Designing a minibinder for SdpR

How can a small protein cover a helical surface where oily side chains lie among charged and polar ones? Burying the oily groups is generally rewarding, while taking water from the others has a cost. That is the problem facing a 63-residue minibinder aimed at the bacterial transcriptional repressor SdpR.

Target sequence: MVEDSERLDTIFHALSDPTRRAMLNGLARGPCNVGDLAAPFDMSLAAASKHIKVLEKAGLVKRSVQGRTHVCSLDALPMHAGVEWMRHYEKFWNQQLDVLEALLVAEDRGEAKKQTETNTDAKKKGSKS

Starting binder: MSARELIKAIKENQKEVIDGLEELFDAIAKGEYNEEMEKKWDQVKAGITYQFKLLEELEKVLQ

Predicted complex (target, then binder):
């Protein structure tokens, strides 16, 4: 589904940068303003704001404006939804791959059946107790 | 690798990648992200790259 693929791309892009992963980890402990979020990192406030905008686009950060103060908070829902979508696609693709494998096994058993007709006596000997 | 071997590897690698991402996302959401999780992220990225290679090889073998 195209919309789900585009959502996952945005999440992966947002999480591809170790600074943004660390910023999200910080927000898990509680909401804070942009300045406080940026303080542990060696970067300008403008650079930190750019990272935060990427996180907002992915839906991973919510911004609340109270007067002149911008408070950022973590929203983990897109990450949870992303895993759920990947599990759904995993199940679908595994079913398609299972069909393909069954066809390949049937083709191999056609080859092995020709060989097994000459080896049936060996199996009977092996099953004697 | 045969097509059946590639199918098995694709399914196993896909599960490992998704399991790894779930662990990473849970760690981020709980504020428990650390250096161990950074290494896991690198492993997940390598697994995604490997998945594309496996799919390309499967397509080649089936054609």
């Amino acid at each position: 589904m195209v919309e789900d693929s585009e959502r996952l791309d945005t999440i992966f892009h947002a999480l591809s940068d170790p600074t943004r992963r660390a910023m999200l980890n910080g927000l898990a402990r509680g909401p804070c303003n942009v300045g406080d979020l940026a303080a542990p990192f060696d970067m300008s406030l403008a650079a930190a704001s750019k990272h935060i905008k990427v996180l907002e686009k992915a839906g991973l950060v919510k911004r609340s404006v109270q007067g002149r103060t911008h408070v950022c908070s973590l929203d983990a829902l897109p990450m949870h939804a992303g895993v759920e979508w990947m599990r759904h696609y995993e199940k679908f693709w595994n079913q398609q791959l299972d069909v393909l494998e069954a066809l390949l096994v049937a083709e191999d058993r056609g080859e092995a059946k020709k060989q097994t007709e000459t080896n049936t006596d060996a199996k009977k000997k092996g099953s004697k107790s | 690798m045969s097509a059946r071997e590639l199918i098995k590897a694709i399914k196993e690698n896909q599960k490992e990648v998704i399991d790894g991402l779930e662990e990473l996302f849970d760690a981020i959401a709980k504020g428990e992200y650390n250096e161990e999780m950074e290494k896991k992220w690198d492993q997940v990225k390598a697994g995604i790259t490997y998945q594309f290679k496996l799919l390309e090889e499967l397509e080649k073998v089936l054609q």

All structures and binding outcomes here are computer predictions based on a modelled interface, not measurements. Each mutant is made from the current lead, initially the starting binder, and compared with it. Residues belong to the binder unless assigned to SdpR or the target.

1. Problem: In the first helix, A3 grazes target L104, K11 lies against target N94 and L97 and pairs with D98, and E22 touches target V83 and pairs with R87. What does A3G/K11E/E22A do? Solution: Predicted affinity decreases sharply. E11 and A22 keep their packing, but both salt bridges vanish, as does R4's with target D108. E11 also faces the like charge of target D98, so electrostatics probably explains much of the loss.

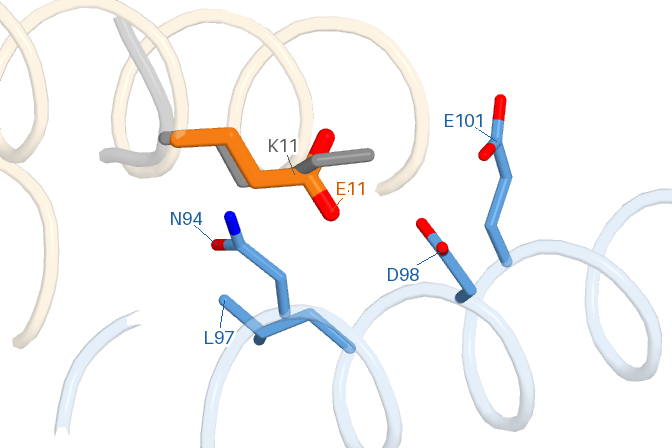
K11E beside target N94, L97 and D98, with the old side chain gray, the new one orange and target residues blue. Here and below, any dashes link polar atoms that lie close in one sampled model; some don't hold up in repeat predictions, and the text doesn't count them.

2. Problem: Loop residue G31 brushes target N25, A28 and R29, while E38 in the second helix forms a salt bridge with target R21. How does G31I/E38G fare? Solution: It is strongly disfavored by the calculation, which finds no reliable binding arrangement. Losing the charge pair, restricting the loop or loosening the helix could each contribute.

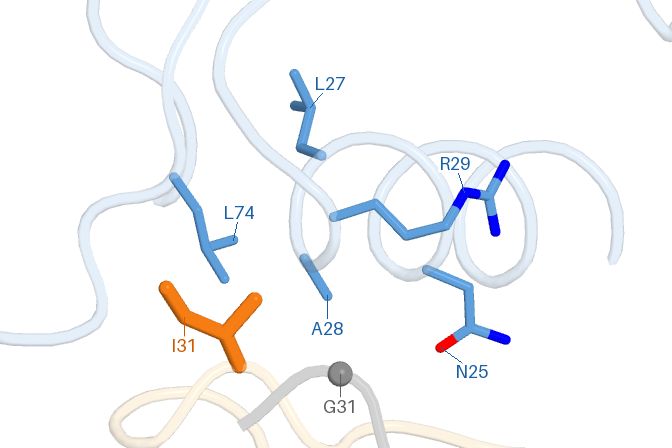
G31I near target N25, A28 and R29.

3. Problem: F25, in the first helix, rests against target L15, M79 and V83. What follows from adding a hydroxyl with F25Y? Solution: The mutant is predicted to bind more weakly. Y25 keeps the same partners, suggesting that this nonpolar patch accommodates the hydroxyl poorly. Far away, R4 switches its salt bridge from target D108 to E101.

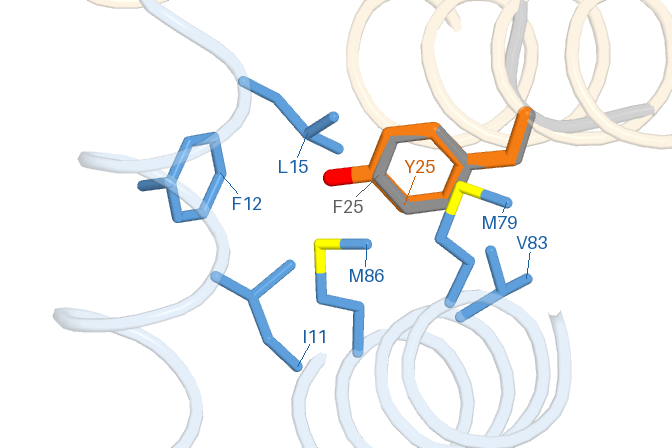
F25Y among target L15, M79 and V83.

4. Problem: Along the first helix, K15 skims target R87 and E90, I18 meets target M86, R87 and E90, and F25 occupies its nonpolar patch. What about K15Q/I18L/F25Y? Solution: The combination is computed to be highly unfavorable, and its placement is uncertain. F25Y is already deleterious alone in the model, but the other edits' shares are unknown.

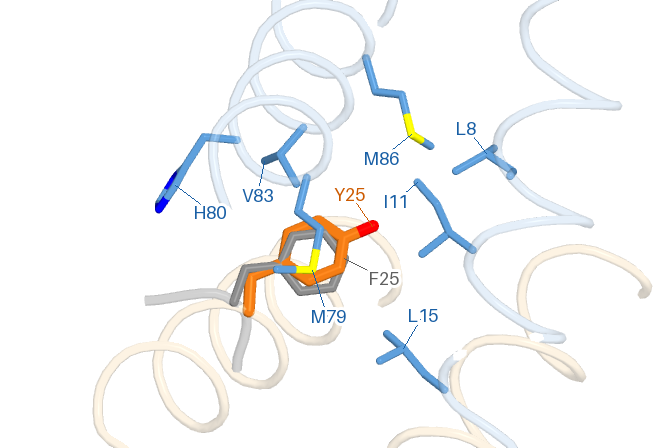
F25Y with target I11, L15, M79 and V83.

5. Problem: R4, early in the first helix, lies against target L104 and V105 and pairs with D108. I18 covers target M86, R87 and E90, and G31 lightly touches target A28 and its neighbors. What does R4K/I18F/G31N bring? Solution: Predicted affinity decreases greatly, with no dependable complex to inspect. A phenyl ring may crowd position 18, though nothing isolates that edit.

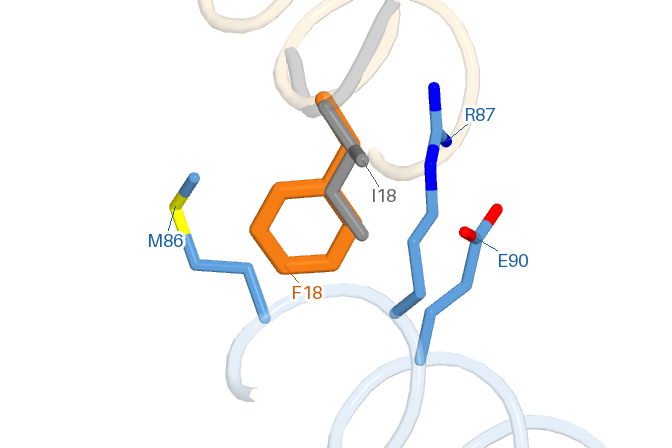
I18F beside target M86, R87 and E90.

6. Problem: I10 in the first helix grazes target L97, while E22 and E38 pair with target R87 and R21, respectively. How does I10P/E22Q/E38M compare? Solution: It is predicted to be severely deleterious, and no trustworthy arrangement emerges. Proline probably disrupts the helix, and neither replacement for glutamate can form a salt bridge.

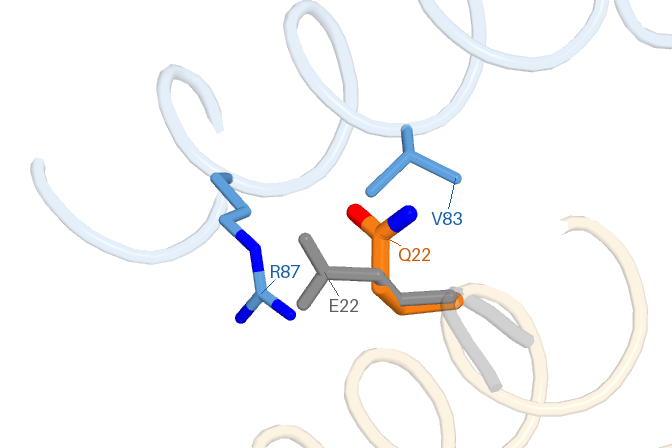
E22Q next to target V83 and R87.

7. Problem: I28, late in the first helix, contacts target L24 and M79. In the second, E38 pairs with target R21, and W41 leans on target L15 and R21. What happens with I28S/E38Y/W41Y? Solution: The calculation strongly disfavors it and cannot place the binder with confidence. Reduced nonpolar bulk and a missing charge are plausible causes.

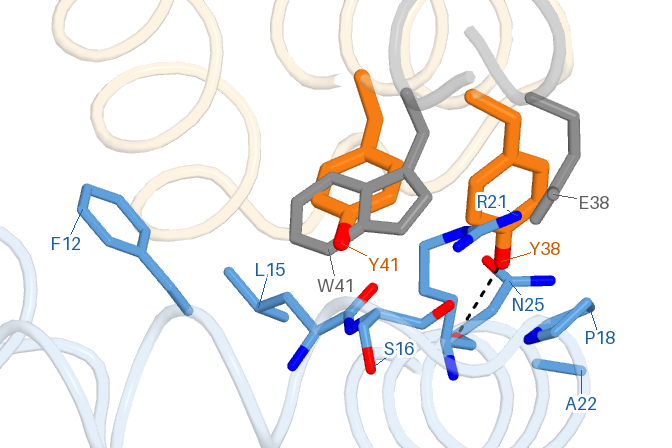
W41Y and E38Y near target F12, L15 and R21.

8. Problem: I28 meets target L24 and M79, nearby K30 brushes target A28, and L55 in the second helix has no consistent partner. What does I28L/K30S/L55W do? Solution: Predicted affinity increases, and this mutant becomes the current lead. L28 contacts target L15, R21 and M79, while S30 stays peripheral. W55 reaches target W93 and L97, and I10 now settles against that leucine too. The large indole plausibly buries extra surface, although the edits are not tested separately.

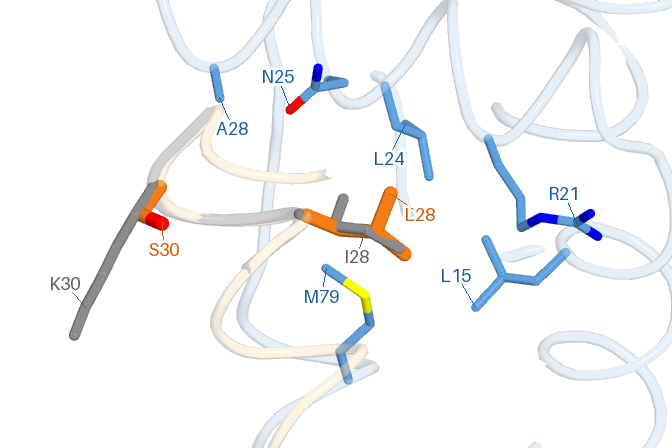
I28L and K30S with target L15, R21, A28 and M79.

9. Problem: F25 covers target L15, M79 and V83, W55 rests on target W93 and L97, and L58 in the second helix skims target L97 and L100. How does F25M/W55R/L58D fare? Solution: It is predicted to bind far more weakly. M25 loses target V83, R55 finds no lasting partner, and D58 only grazes target L100. Thinner packing and charges beside an oily surface are likely reasons.

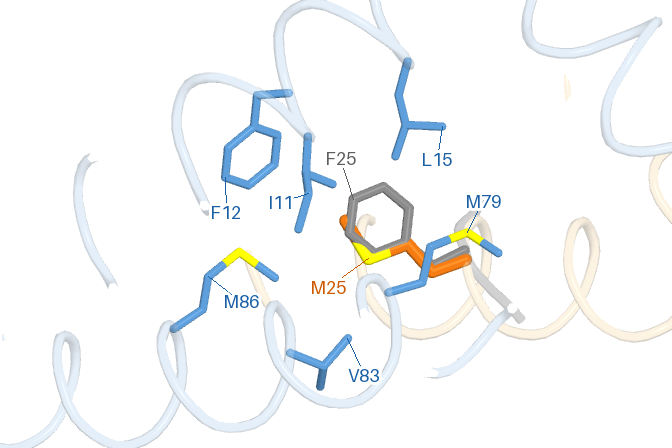
F25M among target L15, M79 and V83.

10. Problem: D19 in the first helix pairs with target R87, F25 fills its patch, and loop residue Y33 both packs against and hydrogen-bonds to target R21 and N25. What follows from D19E/F25V/Y33T? Solution: The result is computed to be very unfavorable. E19 loses the salt bridge, V25 retains only target M79, and T33 scarcely reaches target N25. L28 shifts from target L15 to L24 and N34 gains target A22, apparently too little to compensate.

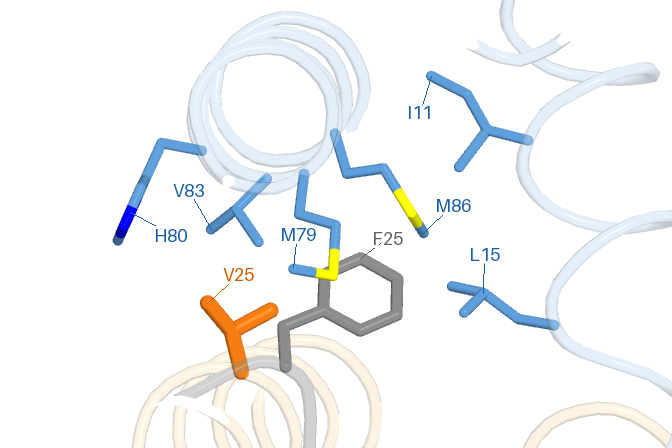
F25V with target L15, M79 and V83.

11. Problem: Loop residue E32 makes a backbone hydrogen bond with target N25. What is the effect of E32M? Solution: It is predicted to be neutral, and the current lead stays. M32 keeps the bond, which suggests that this side chain matters little.

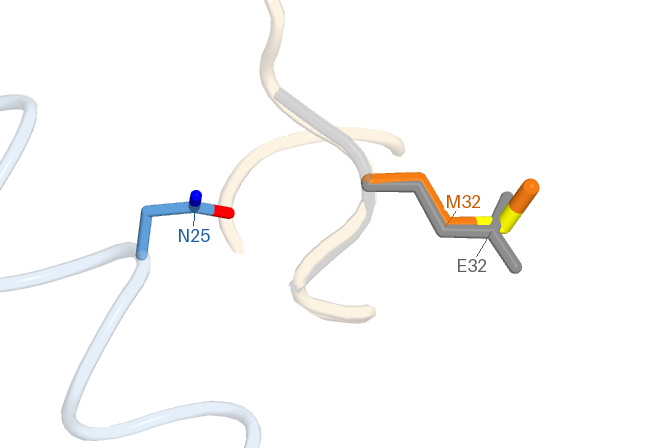
E32M beside target N25.

12. Problem: Q14 in the first helix touches target E90 and hydrogen-bonds to N94. F25 meets target L15, M79 and V83, and Y33 holds target R21 and N25. What about Q14F/F25W/Y33M? Solution: Predicted affinity is essentially unchanged, and the edits are not kept. W25 adds target I11, F12 and M86, while F14 trades the hydrogen bond for contact with target Y89. M33 loses target R21, and L28 loses target M79. Gains and losses may cancel.

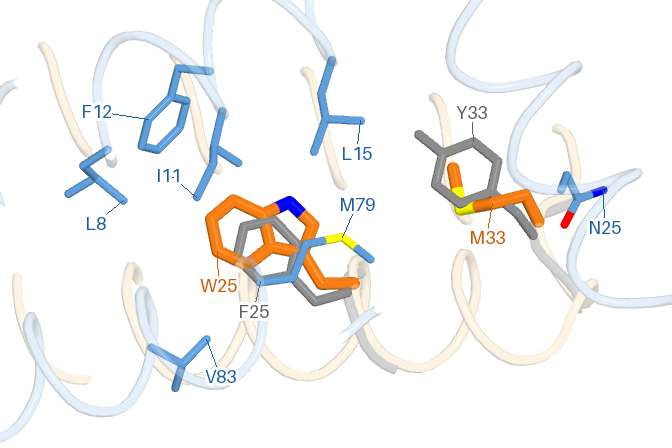
F25W and Y33M near target F12, L15, N25 and M79.

13. Problem: L21 in the first helix lies against target F12 and M86. How does the smaller, more polar side chain of L21T fare? Solution: The calculation favors it, making this mutant the current lead. T21 keeps both partners, F25 gains target I11, and Q14 loses its hydrogen bond to target N94. Less bulk may let F25 settle closer, but the contacts offer no clear explanation.

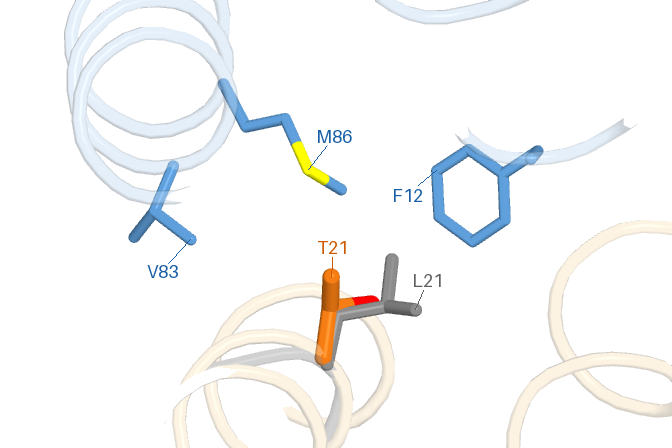
L21T beside target F12, V83 and M86.

14. Problem: I18 contacts target M86, R87 and E90, while K45 in the second helix has no regular partner. What does I18V/K45M do? Solution: The mutant is predicted to bind more tightly, and both edits carry forward. V18 keeps target M86 and R87, while M45 and F25 both gain target F12. Fuller burial of that ring is a plausible reason, though either edit could be responsible.

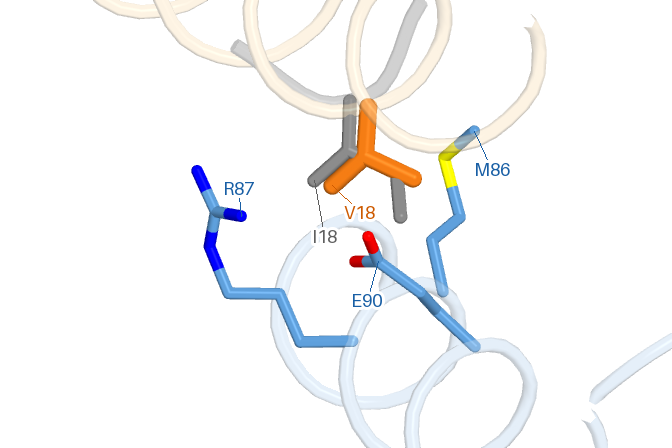
I18V next to target M86, R87 and E90.

15. Problem: L28 nestles against target L15, R21 and M79, E38 pairs with target R21, and L58 brushes target L97 and L100. What happens with L28K/E38A/L58A? Solution: Predicted affinity decreases steeply, and the binder's position becomes uncertain. Lysine would bring positive charge into a largely oily site near target R21, just as that arginine loses its acidic partner.

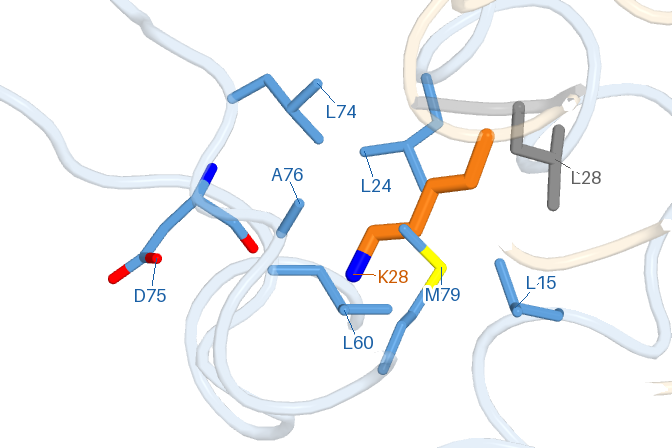
L28K, laid onto the earlier design's pose, near target L15, L24 and M79.

16. Problem: In the first helix, V17 grazes target M86, E22 touches target V83 and pairs with R87, and F25 spans target I11, F12, L15, M79 and V83. How does V17I/E22R/F25L compare? Solution: It is predicted to be strongly deleterious. I17 stays marginal, and R22 pairs with target E84 but approaches the like charge of R87. L25 keeps only target M79, L28 loses that residue, and G31 loses a backbone hydrogen bond to target R29. Repulsion and an underfilled patch probably outweigh the new salt bridge.

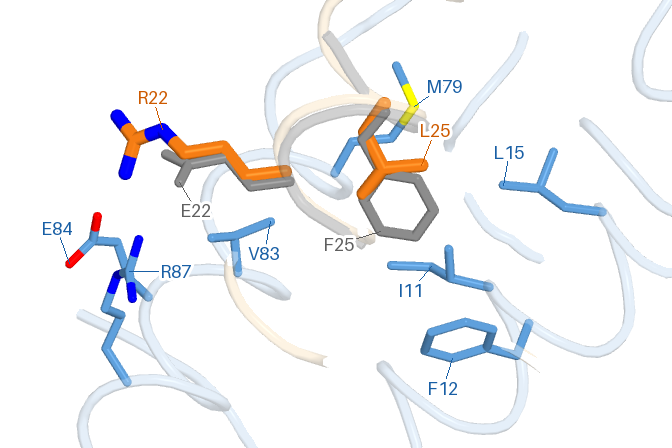
F25L and E22R with target M79, V83, E84 and R87.

The best design overall is mutant 14, which carries I18V/L21T/I28L/K30S/K45M/L55W. It is predicted to bind far more tightly than the starting binder, through a confidently modelled interface.

Final binder: MSARELIKAIKENQKEVVDGTEELFDALASGEYNEEMEKKWDQVMAGITYQFKLWEELEKVLQ

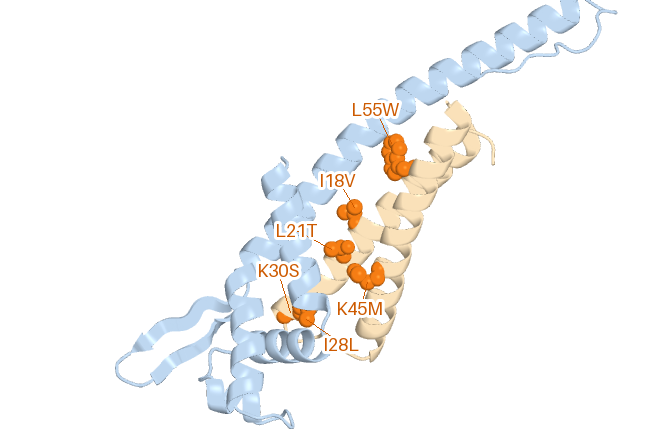
The final complex, with SdpR pale blue, the binder pale orange and side chains that differ from the start as orange spheres.

The predictions favor a nonpolar center, with an aromatic ring at binder position 25 facing target I11, F12, L15, M79 and V83, supported by L28, W41 and M45. Phenylalanine suits position 25, and tryptophan is tolerated in one combination. Nearby, threonine is preferred to leucine at 21, and valine is accommodated at 18. Further along, I7, I10, W55 and L62 supply hydrophobic cover for the stretch around target W93, L97 and L100.

Around this packing, the favored designs keep complementary charges: acidic D19 and E22 for target R87, E38 for target R21, and basic K11 and R4 for target D98 and D108. The loop hydrogen-bonds to target N25, and position 32 accepts a different side chain. The calculations argue against tyrosine at 25. Judging from combined edits only, they also discourage smaller aliphatic residues there, charges at 28, 55 or 58, proline within the first helix, and removing or reversing the charges at 11, 22 and 38.